# Glutaredoxin and a Nanobody: A Worked Set of Edits

The target is glutaredoxin from Erysipelothrix, and the binder is a nanobody. Residues are numbered sequentially along each chain as shown.

Target sequence: MTKIMMLTQDNCPKCMALKNYLELGLRNKYAEHIEVVKREDDPERFKSIALEHGIMATPVLIGGGEVLVDTNPSKVNAFFEKII

Starting binder sequence: DVQLVESGGGLVQPGGSLRLSCAYSGSTSGINMMDWYRQAPGKERELVAGIMIINTNSADSTNYADSVKGRFTISRDSAKNTVYLQMNSLKPEDTAVYYCNALNPSPEDKGDYWGQGTQVTVSS

Every structure and every effect on binding described here comes from a structure prediction model judging its own modelled interfaces; nothing was measured in a laboratory.

## Candidate 1: N32D + P105F

Problem: The starting design is the first parent sequence. In the binder's CDR1, N32D swaps a neutral amide for a negative charge. In CDR3, P105F swaps a compact proline for a large aromatic ring. What does the pair do?

Solution: Together the edits are predicted to diminish binding by a large margin, so the parent sequence stays. In the parent, the N32 side chain hydrogen-bonds to the backbone of target I55 and M56 and also rests against M56, while P105 packs against target G54 and M56. The model gives no dependable pose for the variant, so its new contacts can't be read. One plausible reason is that a charge at 32 and a bulky ring at 105 both sit poorly beside this largely nonpolar stretch, but the pair doesn't show which edit matters more.

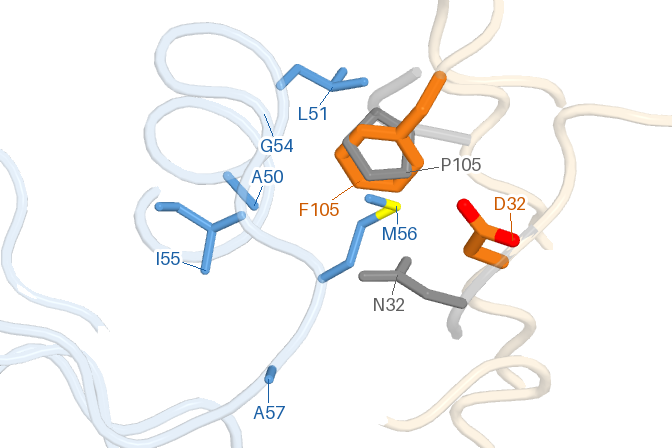
Close-up of N32D and P105F, with the old side chains gray, the new ones orange, and target residues A50, L51, G54, I55, M56 and A57 blue. Throughout, dashed lines are the polar contacts of just the one model drawn; only those that persist from model to model count as bonds in the text.

## Candidate 2: D35E + D112T

Problem: D35E, in CDR1, keeps the negative charge but lengthens the side chain. D112T, in CDR3, replaces a charged side chain with a small, neutral, polar one. Does the interface tolerate both?

Solution: The pair is predicted to diminish binding, and the parent sequence is kept. D35 forms a salt bridge with target R39. D112 forms one with target K47 and packs on it, though it also sits near the like-charged E44. With no trustworthy pose for the variant, the replacements can't be traced. Threonine cannot supply the charge that pairs with K47, which may account for part of the loss; the share due to D35E is unknown.

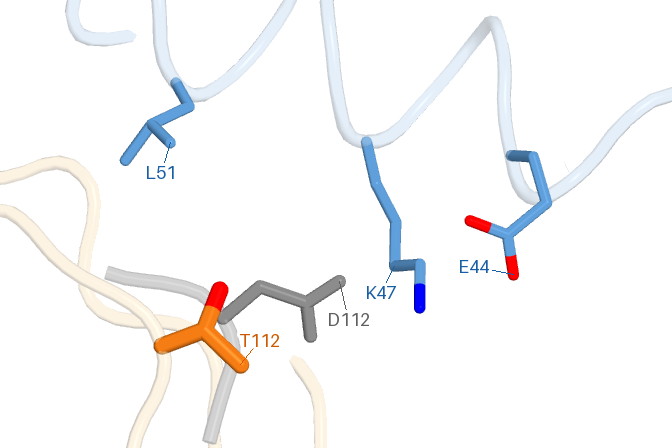
Close-up of D112T, with target residues E44, K47 and L51.

## Candidate 3: I51F

Problem: I51F places an aromatic ring where CDR2 had a branched aliphatic side chain. Does the extra size change anything?

Solution: Predicted binding is about the same, and the edit is not carried forward. I51 only grazes target R39, and F51 does no more. A position with so little contact probably has little to gain from a larger nonpolar group.

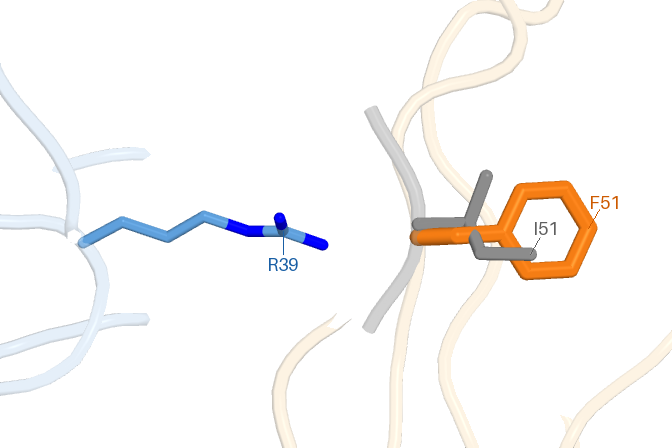
Close-up of I51F, with target residue R39.

## Candidate 4: N32A + E108Y

Problem: N32A trims the CDR1 amide to a single methyl group. E108Y, in CDR3, turns an acidic side chain into an aromatic one with a hydroxyl. What is the combined effect?

Solution: This candidate is predicted to boost binding, and both edits enter the parent sequence. A32 gives up the side-chain hydrogen bonds to the backbone of target I55 and M56 but still packs on M56. Nearby, binder I54 now packs on M56 too, while S61 loses its hydrogen bond to the backbone of target N11. Position 108 has no steady target contact before or after. A small nonpolar residue may simply suit M56 better, but the two edits were never separated, so neither can claim the gain.

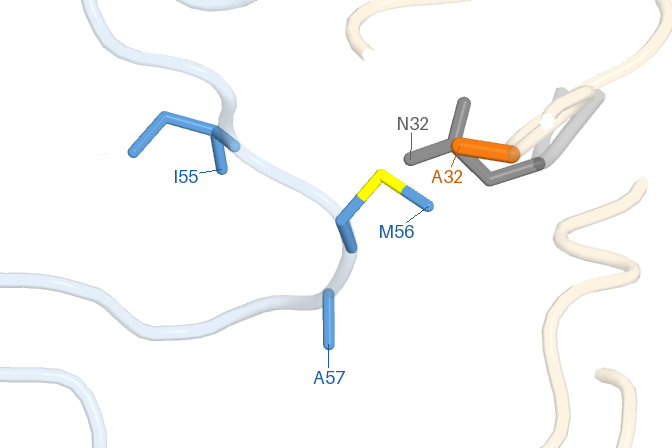
Close-up of N32A, with target residues I55, M56 and A57.

## Candidate 5: I51T + L103I

Problem: I51T makes a CDR2 position smaller and more polar. L103I moves the branch point of an aliphatic side chain in CDR3. Are these quiet substitutions?

Solution: They are predicted to diminish binding, and the parent sequence stands. T51 gains a hydrogen bond from its own backbone to target R39, and I103 still packs on target K47 and L51, just as L103 did. The visible loss is elsewhere: D112 no longer packs on K47. These contacts explain the result only weakly, and the pair leaves open which edit is responsible.

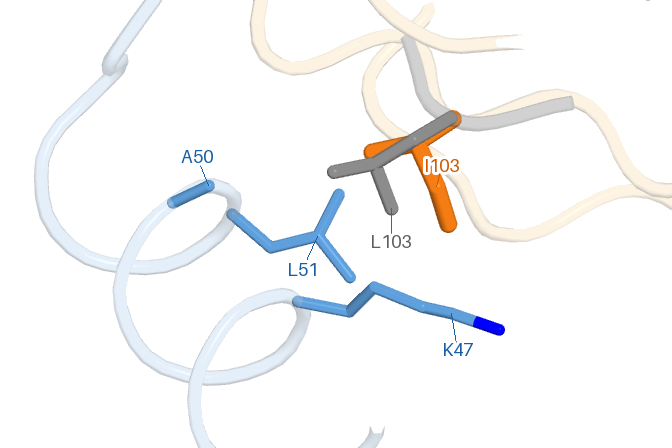
Close-up of L103I, with target residues K47, A50 and L51.

## Candidate 6: M33F

Problem: M33F exchanges a flexible, sulfur-containing side chain in CDR1 for a rigid aromatic ring. How does binding respond?

Solution: The edit is predicted to boost binding strongly, and it joins the parent sequence. M33 packs on target R39 and F46; F33 keeps both and adds M56 and A57. Around it, M52 now packs on target T58, S61 hydrogen-bonds to the backbone of N11, and N63 hydrogen-bonds to E40, while I54 lets go of M56. The likely reason is that the aromatic ring offers this mostly nonpolar patch a broader surface. Because the edit was made alone, the gain belongs to it.

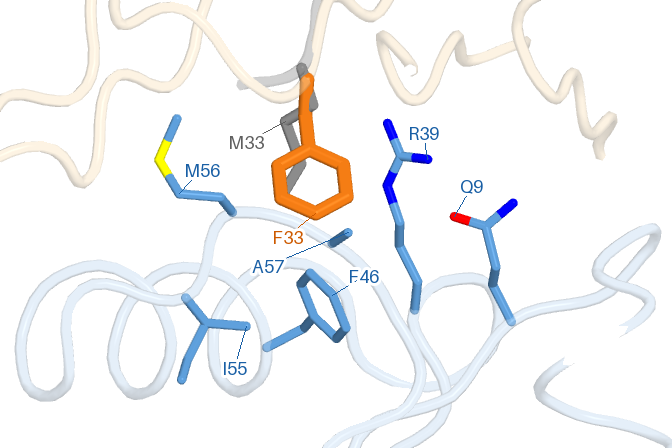
Close-up of M33F, with target residues Q9, R39, F46, I55, M56 and A57.

## Candidate 7: A32N + P105G

Problem: A32N restores the original CDR1 amide. P105G removes the proline ring from CDR3, leaving no side chain. Can the improved parent sequence absorb both?

Solution: No: the pair is predicted to diminish binding greatly, and neither edit is kept. N32 still packs on target M56. The clearer change is at 105, where proline packed on target G54, I55 and M56 and glycine only brushes G54. New contacts from F33 to T58, and from the backbone of M34 to R39, evidently don't compensate. Glycine's missing nonpolar surface is a reasonable suspect, though A32N may contribute.

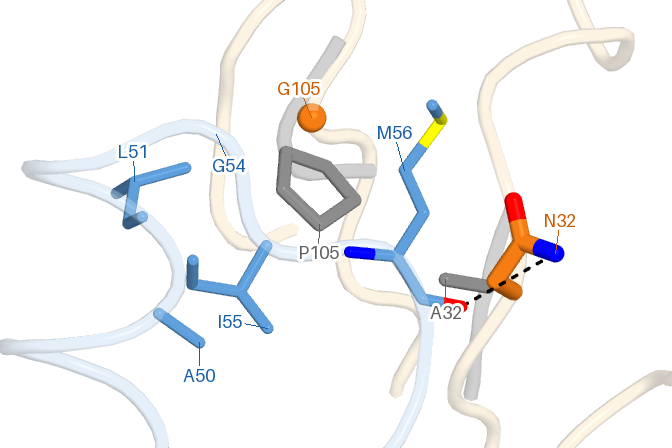
Close-up of A32N and P105G, with target residues A50, L51, G54, I55 and M56.

## Candidate 8: N104D

Problem: N104D replaces a neutral amide in CDR3 with an acid of nearly the same size. Does the added charge register?

Solution: Predicted binding hardly moves, and the parent sequence remains. Both N104 and D104 make only marginal contact with target L51, so the new charge probably has little to act on.

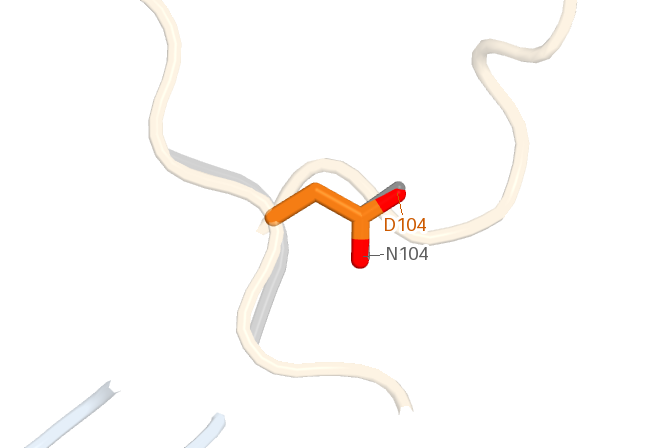
Close-up of N104D, with no target residue close enough to be drawn.

## Candidate 9: D35I + N104Y

Problem: D35I turns a charged CDR1 residue into a nonpolar one. N104Y puts a large aromatic side chain into CDR3. What happens when both are made?

Solution: Binding is predicted to diminish severely, and the edits are dropped. D35 holds a salt bridge with target R39, which an uncharged isoleucine cannot form. That is a likely contributor, but the model offers no reliable pose, and bulky Y104 may do harm of its own.

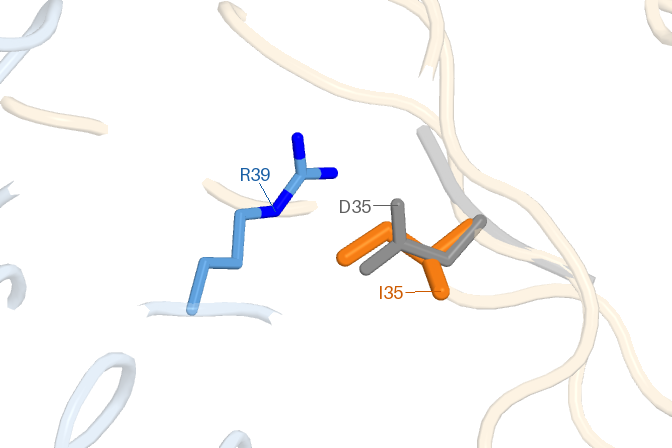
Close-up of D35I, with the variant laid onto the earlier design's pose and target residue R39 drawn.

## Candidate 10: I51L + K110R

Problem: I51L and K110R are both conservative: one aliphatic for another in CDR2, and one positive charge for another in CDR3. Do they matter?

Solution: Predicted binding is essentially unchanged, so the parent sequence is retained. L51 of the binder grazes target R39 as I51 did. R110 keeps the side-chain hydrogen bond to the backbone of target L51 and the packing on that residue. N63 picks up a hydrogen bond to R39, without a visible benefit. Similar chemistry preserving similar contacts fits the flat result.

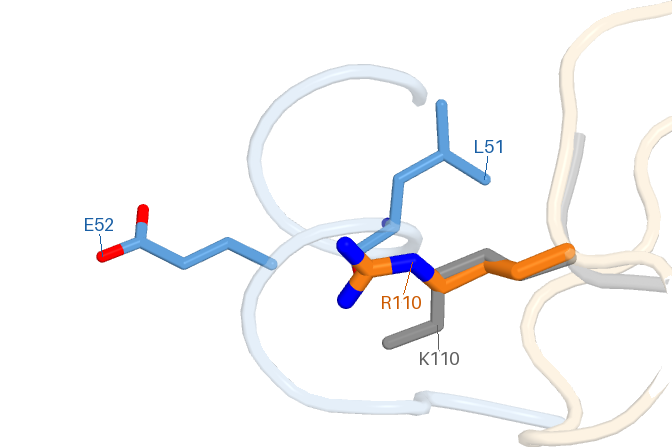
Close-up of K110R, with target residues L51 and E52.

## Candidate 11: P105L

Problem: P105L replaces the CDR3 proline with a larger, more flexible side chain that is still nonpolar. Is greasiness enough here?

Solution: Apparently not: this edit, made alone, is predicted to diminish binding by a wide margin, and P105 stays. The proline packs on target G54, I55 and M56, and the variant has no pose firm enough to show what leucine does. Since leucine is also nonpolar, the difference may lie in size and shape.

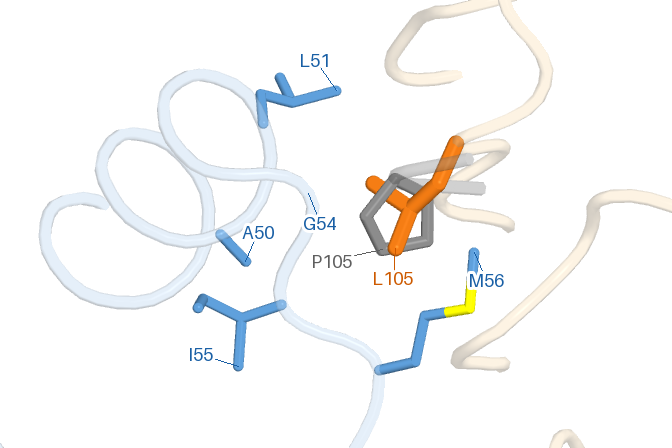
Close-up of P105L, with target residues A50, L51, G54, I55 and M56.

## Candidate 12: F33H + P105I

Problem: F33H keeps an aromatic ring in CDR1 but makes it smaller and more polar. P105I puts a branched aliphatic side chain into CDR3. How does the pair fare?

Solution: It is predicted to diminish binding heavily, and the parent sequence is unchanged. F33 packs on target R39, F46, M56 and A57, and P105 on G54, I55 and M56. No confident placement exists for H33 or I105. Histidine's polarity may be a poor match for the nonpolar part of that patch, but the blame can't be divided.

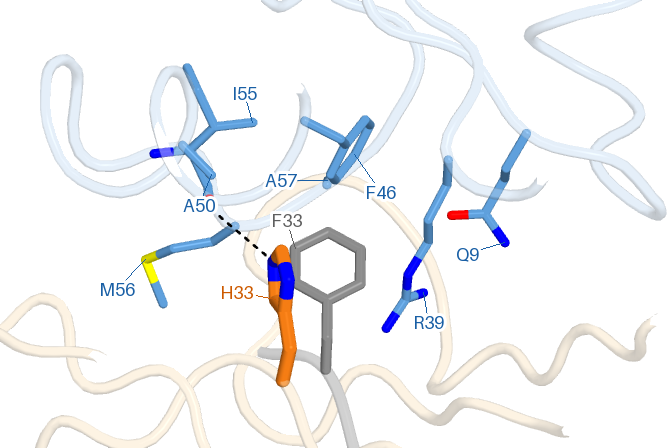
Close-up of F33H, with target residues Q9, R39, F46, A50, I55, M56 and A57.

## Candidate 13: F33M + D112E

Problem: F33M returns the original methionine to CDR1. D112E lengthens an acidic CDR3 side chain without changing its charge. What is the net effect?

Solution: Binding is predicted to diminish sharply, and both edits are discarded. M33 holds target R39 and F46 but loses M56 and A57. E112 keeps the salt bridge with K47 and the uneasy closeness to E44, yet no longer packs on K47. M52 releases Q9 and T58, and S61 loses a hydrogen bond to Q9. D35 and Y37 gain polar contacts with K47, but these don't rescue the design. Losing the ring's nonpolar contacts is a likely cause, consistent with the M33F result; the part played by D112E is unclear.

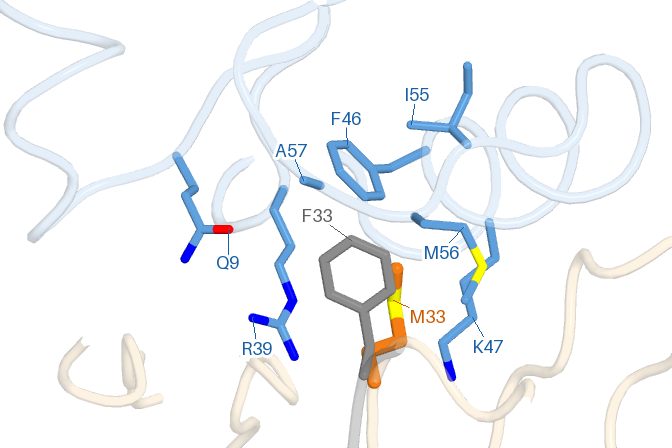
Close-up of F33M, with target residues Q9, R39, F46, K47, I55, M56 and A57.

## Candidate 14: N104S + P105L

Problem: N104S shrinks a polar CDR3 side chain, next to P105L. Does a smaller neighbor make room for leucine?

Solution: There is no sign of it. The pair is predicted to diminish binding greatly, and the parent sequence holds. N104 barely meets target L51, whereas P105 packs on G54, I55 and M56; the variant's own contacts are unresolved. P105L alone gave a similarly large loss, so it could account for this one.

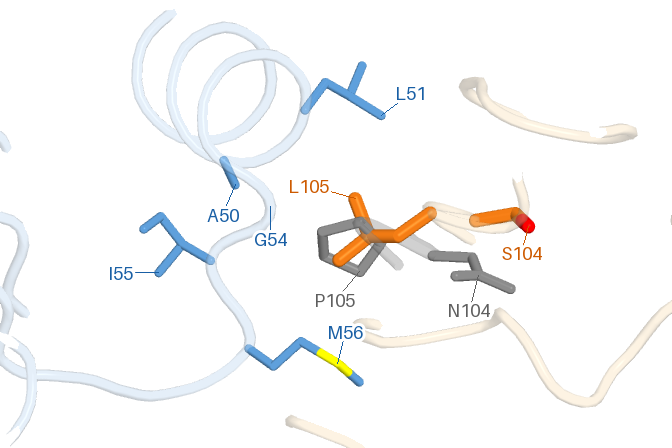
Close-up of N104S and P105L, with target residues A50, L51, G54, I55 and M56.

## Candidate 15: I54D + D109G

Problem: I54D puts a negative charge in place of a nonpolar CDR2 side chain. D109G removes a charged side chain from CDR3. What do they do together?

Solution: They are predicted to boost binding, and both are carried into the parent sequence. Neither position has a steady target contact before or after. N63 gains a hydrogen bond to target R39, but S61 loses those to Q9 and the backbone of N11, and K110 stops packing on L51. On balance, the contacts don't explain the improvement, and the two edits can't be told apart.

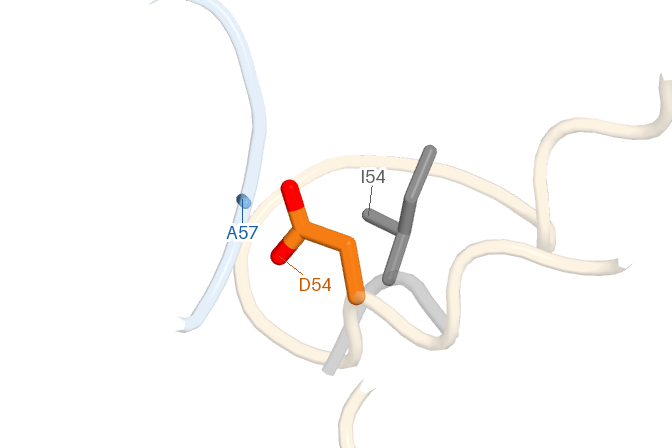
Close-up of I54D, with target residue A57.

## Candidate 16: P105L + D112E

Problem: P105L and D112E appear together in CDR3, one changing nonpolar shape and the other acid length. Can they work as a pair?

Solution: The prediction is a large drop in binding, and the parent sequence stays. At stake are P105's packing on target G54, I55 and M56 and D112's salt bridge with K47. The variant's pose is too uncertain to show what survives. P105L may again be sufficient cause, which leaves D112E unjudged.

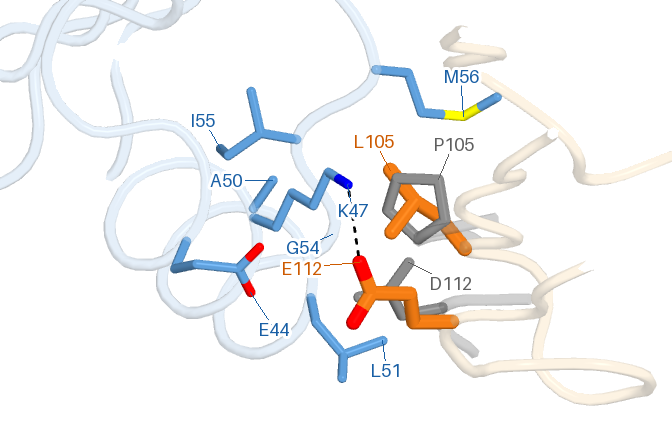
Close-up of P105L and D112E, with target residues E44, K47, A50, L51, G54, I55 and M56.

## Candidate 17: D54G + P105L

Problem: D54G strips the newly added acid from CDR2, and P105L alters CDR3. Does the updated parent sequence accept them?

Solution: Binding is predicted to diminish greatly, and both are rejected. D54 has no steady target contact to lose, while P105 has its packing on G54, I55 and M56. Without a settled pose the details stay hidden, but leucine at 105 is the likelier culprit, given its effect alone.

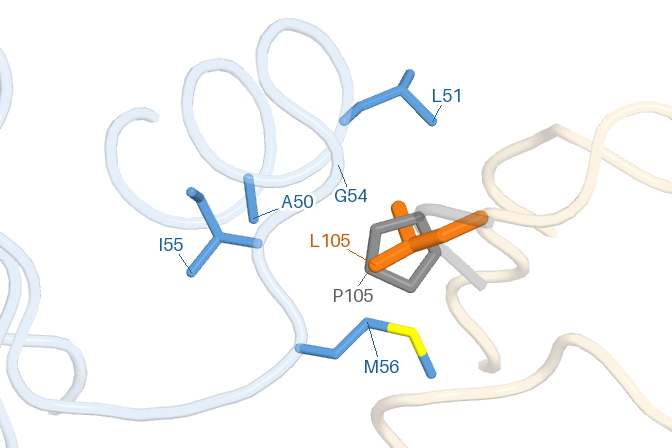
Close-up of P105L, with target residues A50, L51, G54, I55 and M56.

## Candidate 18: G50E + I51D

Problem: G50E and I51D put two negative charges side by side in CDR2, facing a target with basic residues. Do the charges help?

Solution: They are predicted to diminish binding by a large margin, and the parent sequence is kept. E50 does form salt bridges with target R39 and K47, where G50 only grazed R39, but D51 finds no steady partner. The whole pose shifts: F33 leaves R39 and M56 for K47, D35 trades its R39 salt bridge for K47, and Y37 hydrogen-bonds to E44. The new attractions probably come at the expense of a better-fitting arrangement.

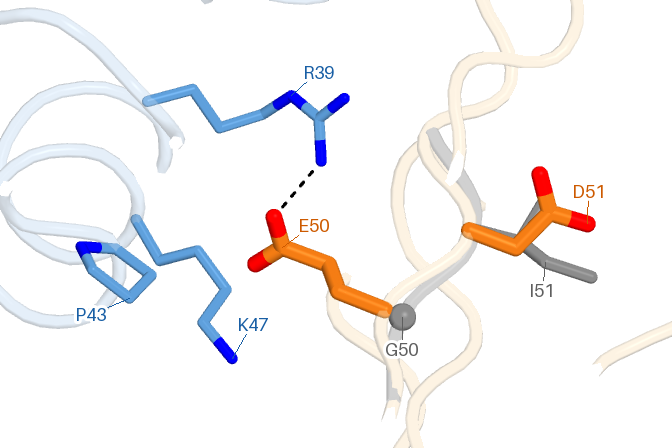
Close-up of G50E and I51D, with the old binder laid onto the new pose and target residues R39, P43 and K47 drawn.

## The best design

The best design carries N32A + M33F + I54D + E108Y + D109G, and its predicted binding is far better than the starting design's.

Final binder sequence: DVQLVESGGGLVQPGGSLRLSCAYSGSTSGIAFMDWYRQAPGKERELVAGIMIDNTNSADSTNYADSVKGRFTISRDSAKNTVYLQMNSLKPEDTAVYYCNALNPSPYGKGDYWGQGTQVTVSS

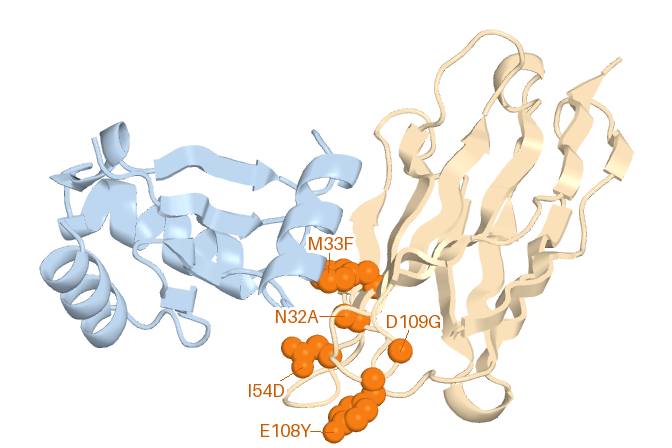
The whole final complex, with the target pale blue, the binder pale orange, and the side chains that differ from the start shown as orange spheres.

## What this target wants from a binder

The predictions favor a nonpolar center with charges placed around it. Position 33 wants a large aromatic side chain: phenylalanine reaches target R39, F46 and M56, and changing methionine to phenylalanine alone brought a large predicted gain. Position 105 wants proline, against G54, I55 and M56. Leucine fails there on its own, and phenylalanine, glycine and isoleucine all appear in candidates that lose badly. Position 32 seems to suit small, nonpolar alanine beside M56, though that gain was shared with E108Y.

Acids at 35 and 112 pair with target R39 and K47. Every candidate that changed either one lost predicted binding, but always alongside another edit, so keeping aspartate is the cautious choice rather than a proven need. At 110, a basic side chain that hydrogen-bonds to the backbone of L51 is enough, as lysine and arginine look equivalent. L103, which packs on K47 and L51, is best left alone, with the same caution about paired edits.

Positions 51 and 104 touch little, and mild changes there do little. I54D + D109G helps as a pair for reasons the contacts don't reveal. What to avoid is clearer: replacing P105, giving up the aromatic ring at 33, and crowding acids into positions 50 and 51, where new salt bridges came with a shifted pose and weaker predicted binding.